Q: The target is a DUF306 domain-containing protein from Micrococcales, possibly just one domain of it: MVTRGRPDPRPGVRAPWQDRRMDEVVGGTWRFTEVAGVPVGEGPERAHPALTFSGDGQVYGTGGVNRLRGTWSFDRGTGTLSFGPVAATKMAGTPEHTARERAVLDLLTHPVRAARDGDALVLTDGEGRVSRLLPAPAEDSV

The starting design is an 85-residue minibinder: MSIEEILLYDLVRSILKDFGKEFLEKMYEEAKEKLKEAEKKGGYDENLVYVKAKADDGEEYYWQVVSYKELKRFIEIVEEELKKM

A model of the two together, with the target as the first chain:
Amino acid sequence: MVTRGRPDPRPGVRAPWQDRRMDEVVGGTWRFTEVAGVPVGEGPERAHPALTFSGDGQVYGTGGVNRLRGTWSFDRGTGTLSFGPVAATKMAGTPEHTARERAVLDLLTHPVRAARDGDALVLTDGEGRVSRLLPAPAEDSV
Amino acid sequence: MSIEEILLYDLVRSILKDFGKEFLEKMYEEAKEKLKEAEKKGGYDENLVYVKAKADDGEEYYWQVVSYKELKRFIEIVEEELKKM
């Protein structure tokens, strides 16, 4: 496409920095409906894994037992969501909740492909396993 | 502040946030009982100490204590954090 050098605002195009409060693909607060191919069943709210990807590059939330915190970055060109080291508190819960939290932590150890499917955030790991998240109300970090 | 203390503060604060004050108080009372037991024995098996309580979902959650010092410090931090409330 060839455009003349006039500084004419392009209608309908938003510059990424105009939406920087929240990344349009990854940013925000999410609850898991599926972790690495395994559906999240019903249970107490505190045991439901959830993550917030904040605009300042922090990721935090719960794996269902412990509080998690770390950093994230997203490459829009490749669709790759990457993580820095993730720290977690040191509680243990039921075997089911603990195993699901381990799956969340494992998901955060390697880059994933991140994309939207309707309202859902879909994360695909290097083995093709899919995690699904839906929007949720914001929570404070710990 | 030592790294160990930072992690204990994080533990106490996350328990308070995720489980609530009543659950933290249960953990605190259990920790004090475990401390009394350890002191009465005059010797400590630090590898097997668990501080646990039942949450409002009916399930037990626990923290595996790795040292006597950590147990004492947890108790002190809980007292400090509850005083702020």
């Amino acid at each position: 496409m060839v455009t003349r050098g006039r500084p004419d605002p392009r209608p309908g195009v938003r510059a990424p920095w105009q939406d920087r409060r929240m990344d349009e693909v990854v940013g925000g607060t999410w609850r898991f409906t599926e972790v690495a191919g395994v559906p999240v069943g019903e249970g107490p709210e505190r045991a439901h894994p959830a993550l917030t990807f904040s605009g300042d590059g922090q990721v935090y939330g719960t794996g269902g037992v412990n509080r998690l915190r770390g950093t994230w970055s997203f490459d829009r060109g490749t669709g790759t969501l990457s993580f820095g080291p993730v720290a977690a508190t040191k509680m243990a819960g039921t075997p089911e909740h603990t195993a699901r939290e381990r799956a969340v932590l494992d998901l955060l150890t390697h880059p994933v492909r991140a994309a939207r499917d309707g309202d859902a955030l879909v994360l695909t790991d290097g083995e093709g396993r899919v995690s699904r998240l839906l929007p949720a109300p914001a929570e404070d970090s710990v | 502040m030592s790294i160990e203390e930072i992690l204990l503060y994080d533990l106490v604060r996350s328990i308070l946030k995720d489980f609530g004050k009543e659950f933290l108080e249960k953990m605190y009372e259990e920790a004090k009982e475990k401390l009394k037991e350890a002191e009465k024995k005059g010797g400590y098996d630090e590898n097997l100490v668990y501080v646990k309580a039942k949450a409002d979902d009916g399930e037990e959650y626990y923290w595996q204590v790795v040292s006597y010092k950590e147990l004492k410090r947890f108790i002190e931090i809980v007292e400090e954090e509850l005083k702020k409330m």

Where do they meet?

A: The binder's first helix lies against target R46, R67, R69 and M91. An acidic binder loop also reaches target R46, and the second strand runs beside target A92 to T94. Every structure here is computed rather than measured, as is every gain, loss or lack of change.

Q: Each variant is compared with the baseline, the best design so far. What does A55E do to the binder, where a first-strand alanine only grazes target R46?

A: The modelled interface deteriorates, and the binder has no reliable placement. Glutamate could in principle pair with arginine, but there may be too little room for it here.

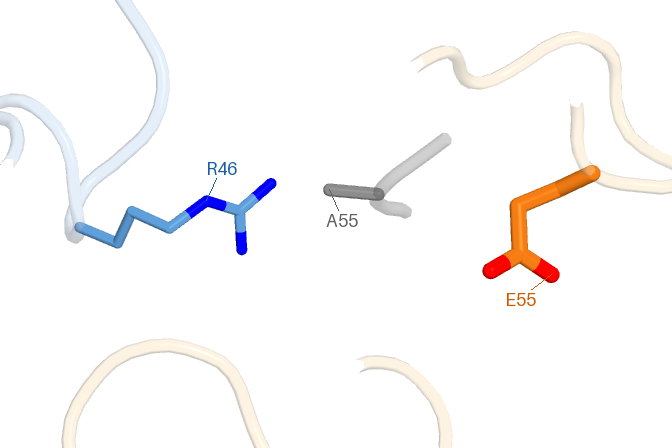
Binder A55E near target R46, overlaid on the earlier pose, with the old side chain gray, the new one orange and target residues blue. The close-ups each come from a single predicted structure, whose polar contacts are dashed; only those that persist from model to model count as bonds in the text.

Q: Binder Y62, in the second strand, rests against target A92 and shares a backbone hydrogen bond with it. What about Y62D?

A: The modelled interface improves, making this the baseline. Aspartate keeps the backbone bond, which suggests the ring is dispensable. Binder I3 now meets target R69 and binder L7 meets target R67 and L68, although binder D56 loses its salt bridge to target R46.

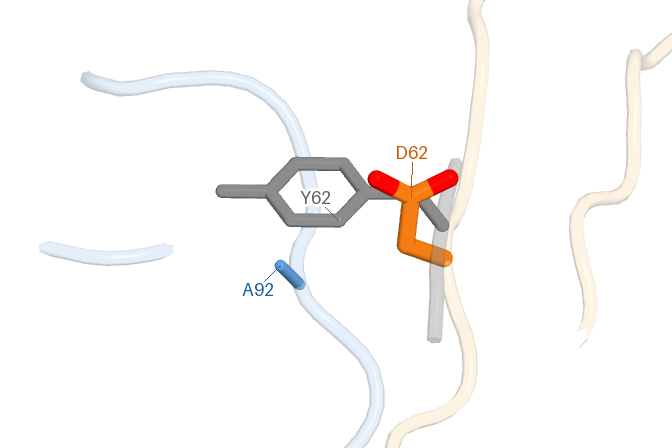
Binder Y62D beside target A92.

Q: How does S14M/W63Y fare? Binder S14, in the first helix, touches target R67, and second-strand W63 lies against target K90 and M91.

A: It makes the modelled interface deteriorate. Both new residues keep those partners, but a salt bridge between binder E59 and target R46 disappears. The contacts do not reveal which replacement is responsible.

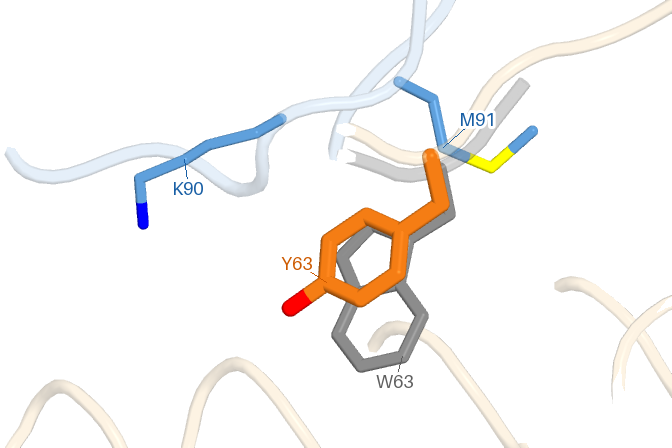
Binder W63Y with target K90 and M91.

Q: In this baseline, binder I15 in the first helix has no consistent partner, while D62 bonds to the backbone of target A92. What comes of I15F/D62S?

A: The modelled interface improves greatly, and both replacements carry forward. Binder F15 reaches target M91, S62 keeps the backbone bond, and D18 gains a backbone hydrogen bond with target R46. Binder E59 lets go of target R46 and T94, and binder Y61 leaves target M91. The larger aromatic side chain plausibly suits the nonpolar methionine, but neither replacement can be credited alone.

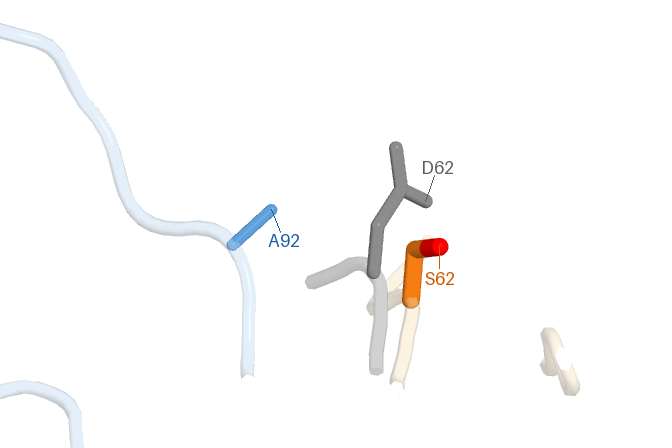
Binder D62S beside target A92.

Q: Binder L7, in the first helix, nestles among target R67, L68, R69, A87, A88 and T89. What happens with L7Y?

A: The modelled interface deteriorates sharply. No dependable arrangement emerges, probably because tyrosine is too bulky for the space that leucine fills.

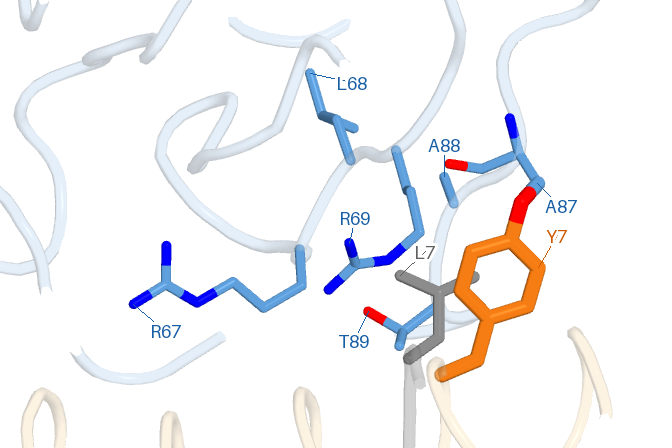
Binder L7Y among target R67 to R69 and A87 to T89.

Q: And L11V/S62Q? Binder L11, a helical turn along, touches target T89 and M91, and S62 has its backbone bond to target A92.

A: There is a large deterioration, and the complex becomes uncertain. Valine has less reach than leucine and suits helices less well, while glutamine might crowd the strand pairing. Either or both could contribute.

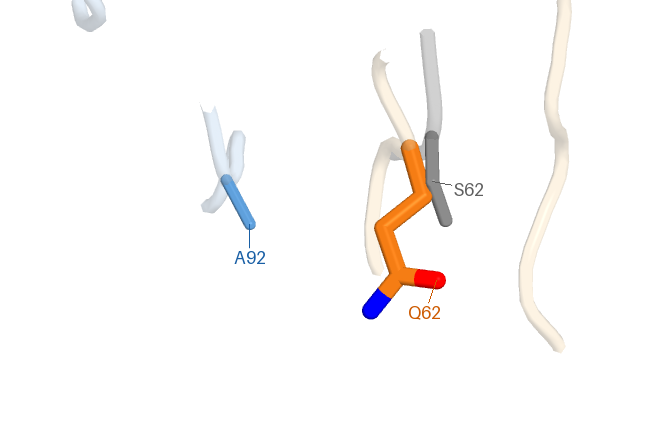
Binder S62Q next to target A92.

Q: Binder D10, also in the first helix, leans on target R67 and forms a salt bridge with R69. What is the effect of D10K?

A: The modelled interface deteriorates severely, leaving no trustworthy pose. The likely cause is the charge reversal, which removes an acid and puts a positive group beside two arginines.

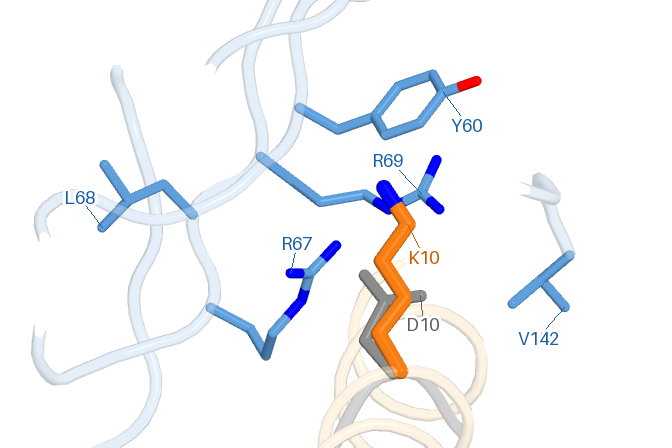
Binder D10K overlaid on the earlier pose, with target residues including R67, L68 and R69.

Q: Its neighbour in the binder, Y9, makes no lasting contact with the target. How does Y9F compare?

A: The modelled interface is essentially unchanged, so the baseline keeps tyrosine. Phenylalanine finds no regular partner either, and the hydroxyl appears to matter little.

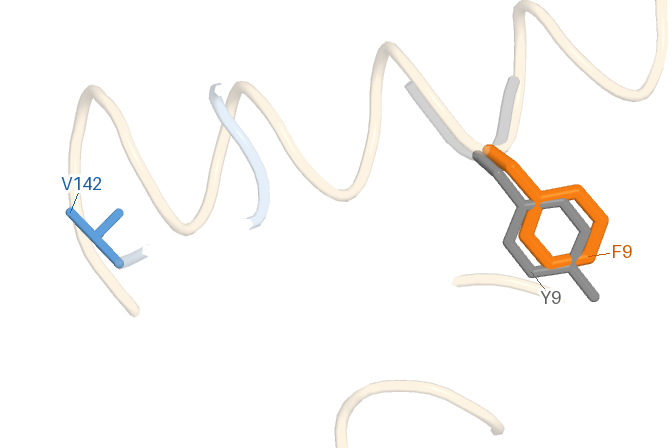
Binder Y9F with target V142.

Q: What about I6K/W63Y? Binder I6, in the first helix, touches target R69, and W63 now rests on target M91.

A: This pair makes the modelled interface deteriorate greatly. The binder shifts, with K6 unengaged and Y63 against target P85. Binder S14 loses target R67, and binder D18 loses its bond with target R46. Repulsion between lysine and target R69 is plausible, but W63Y appears in an earlier unfavorable variant too, and neither replacement is isolated.

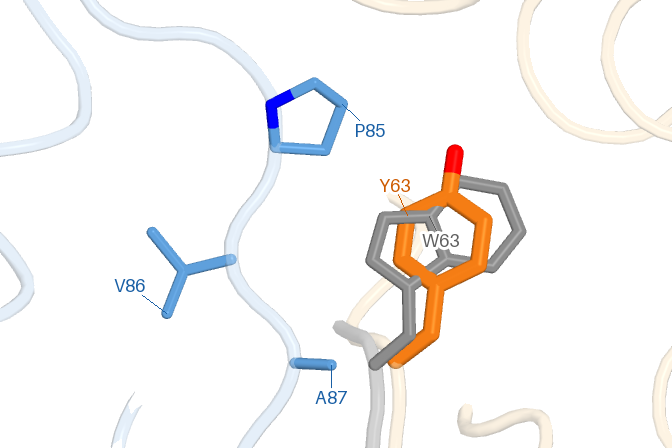
Binder W63Y near target P85, V86 and A87, with the old binder overlaid on the new pose.

Q: Binder F19, in the first helix, lies against target R46. Where does F19M lead?

A: To a marked deterioration of the modelled interface, with no convincing placement. A flat ring may support the arginine in a way that flexible methionine cannot.

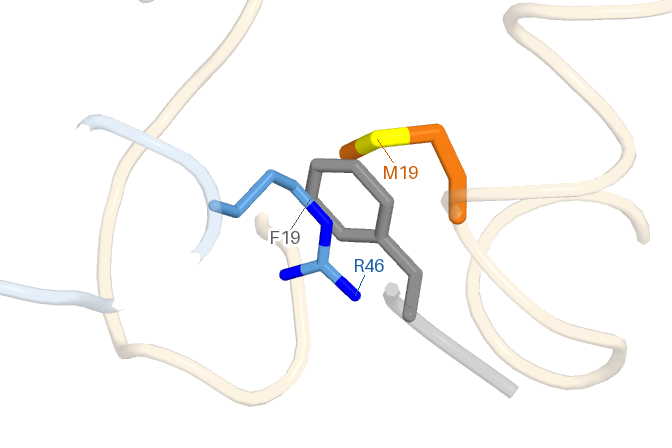
Binder F19M beside target R46.

Q: Back at binder L7, surrounded by target R67 to R69 and A87 to T89, what does L7D do?

A: The modelled interface deteriorates heavily, and the pose is unresolved. Despite the nearby arginines, aspartate probably sacrifices nonpolar contact and partly buries a charge. Taken with L7Y, this suggests that both size and hydrophobicity matter.

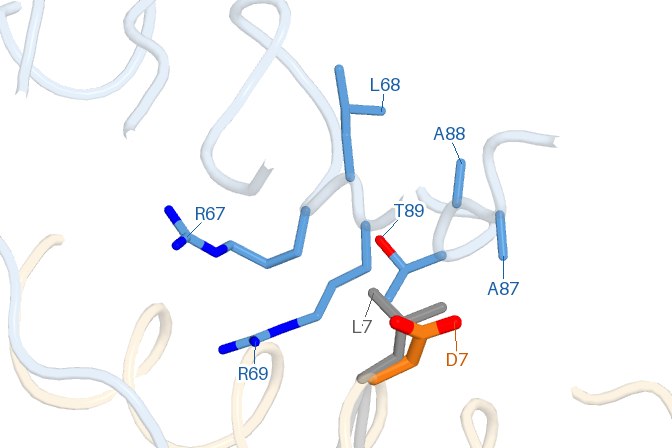
Binder L7D overlaid on the earlier pose, among target R67 to R69 and A87 to T89.

Q: Binder Y61, in the second strand, hydrogen-bonds to target R46. How does Y61D turn out?

A: The deterioration is large. Aspartate has no stable partner, perhaps because it is too short to reach the arginine. The backbone bond with target A92 passes from binder S62 to W63, which leaves target M91, suggesting that the strand slips. Binder L11 gains contact with target R67, while binder D18 loses its bond with target R46.

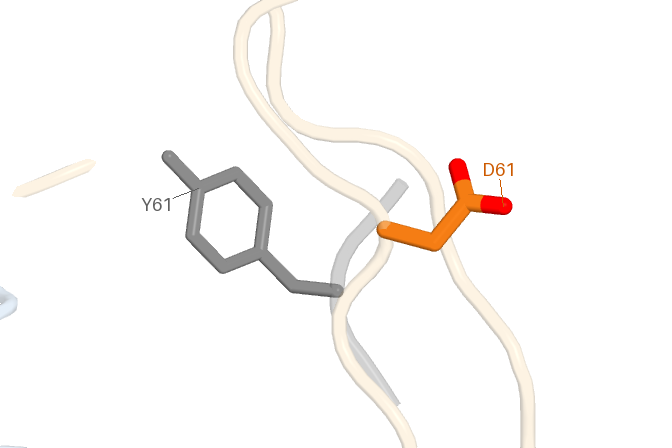
Binder Y61D, with the old binder overlaid on the new pose.

Q: Binder I6 touches target R69, and binder V66, in a loop, touches target K90. What follows from I6E/V66P?

A: The modelled interface holds about level, and neither replacement is kept. Glutamate stays against target R69 and adds a salt bridge, while proline loses target K90. A gain and a loss may cancel, or both may be unimportant.

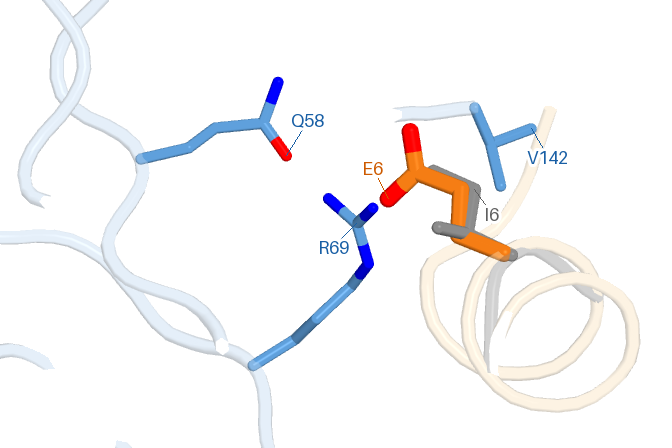
Binder I6E with target Q58, R69 and V142.

Q: In the same loop, binder Q64 lies against target K90 and pairs with its backbone. What about Q64D?

A: The modelled interface deteriorates. The backbone bond survives, but the additional contact with the lysine goes. Glutamine's length seems more useful here than a negative charge.

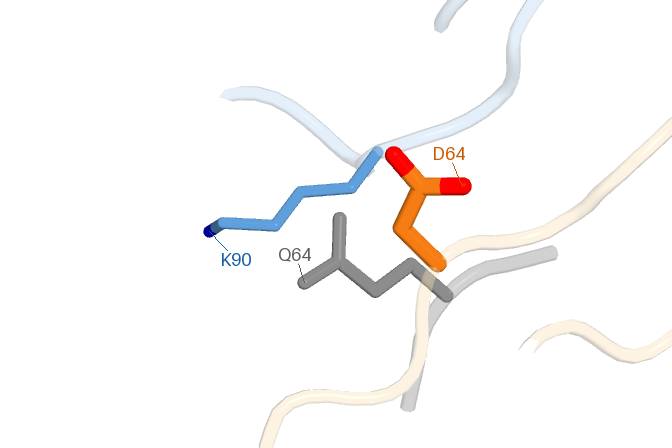
Binder Q64D beside target K90.

Q: Binder Y9 still has no regular partner on the target. What happens with Y9W?

A: Here the modelled interface deteriorates substantially. Tryptophan also stays unengaged, yet the pose moves. Binder I3 and I6 lose target R69, binder L7 loses target R67, and binder L11 picks up target R67, L68 and A87. The bigger ring may disturb how the helix sits, though its own contacts offer no explanation.

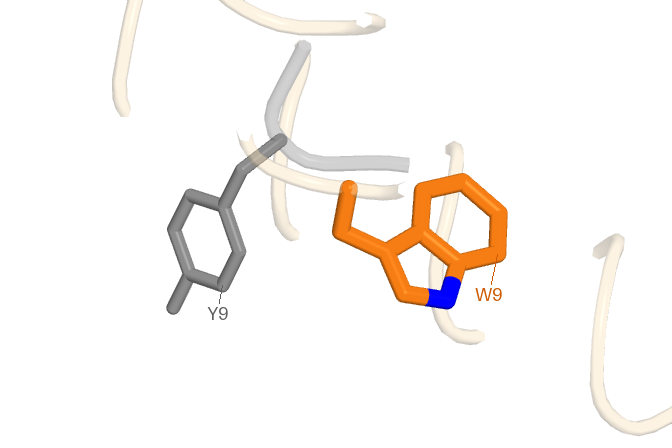
Binder Y9W, with the old binder overlaid on the new pose.

Q: Binder R13, in the first helix, likewise lacks a persistent target contact. How does R13G fare?

A: It leaves the modelled interface much the same and is not carried forward. Glycine makes no lasting contact either, and its tendency to loosen helices has no evident cost.

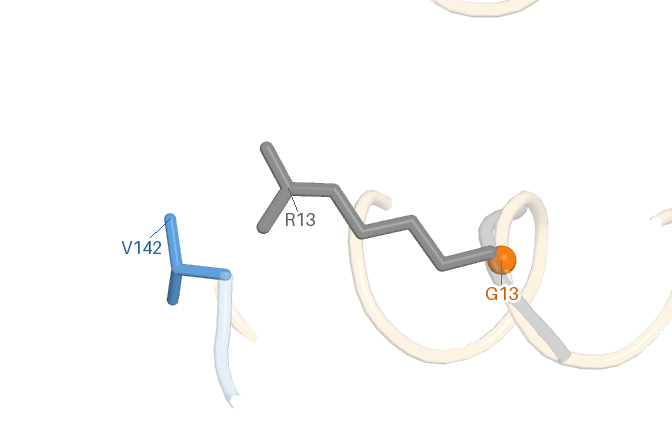
Binder R13G with target V142.

Q: Binder V65, in the loop after the second strand, does not consistently touch the target. What does V65D do?

A: The modelled interface improves, and this variant becomes the baseline. Target K90 gains a backbone hydrogen bond with binder D65, a salt bridge with binder E70 and contact with binder W63. Binder Q64 trades side contact with target K90 for A92, binder V66 leaves that lysine, and binder D18 loses its bond with target R46. Aspartate may help the loop settle around the positive lysine.

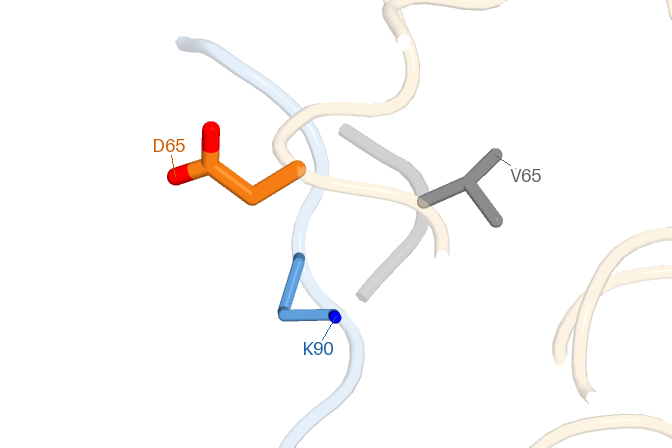
Binder V65D near target K90, with the old binder overlaid on the new pose.

Q: Which design ranks highest overall?

A: The one carrying I15F/Y62S/V65D relative to the start, whose modelled interface is greatly improved and confidently predicted: MSIEEILLYDLVRSFLKDFGKEFLEKMYEEAKEKLKEAEKKGGYDENLVYVKAKADDGEEYSWQDVSYKELKRFIEIVEEELKKM

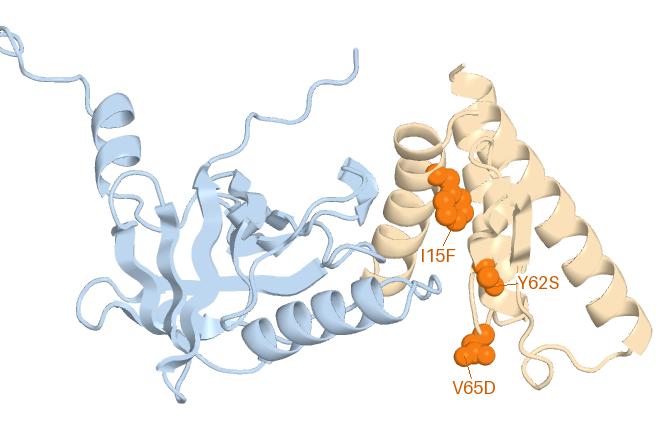
The whole final complex, with the target pale blue, the binder pale orange and side chains that differ from the start as orange spheres.

Q: What does this target want from a binder?

A: The predictions favor a first helix with leucine at binder position 7, an acid at 10 facing target R69, and phenylalanine at 19 against target R46. Nonpolar binder L11, F15 and W63 surround target M91, although the evidence for each comes from paired replacements. Binder Y61 and D57 give target R46 polar partners.

They also favor backbone pairing from binder positions 62 and 64 to target A92 and K90, with a small residue at 62, glutamine at 64 and aspartate at 65. They disfavor tyrosine or aspartate at 7, tryptophan at 9, lysine at 10 and methionine at 19. A nearby positive charge on the target is not enough to justify an acid, since the modelled interface deteriorates with one at binder position 55, 61 or 64.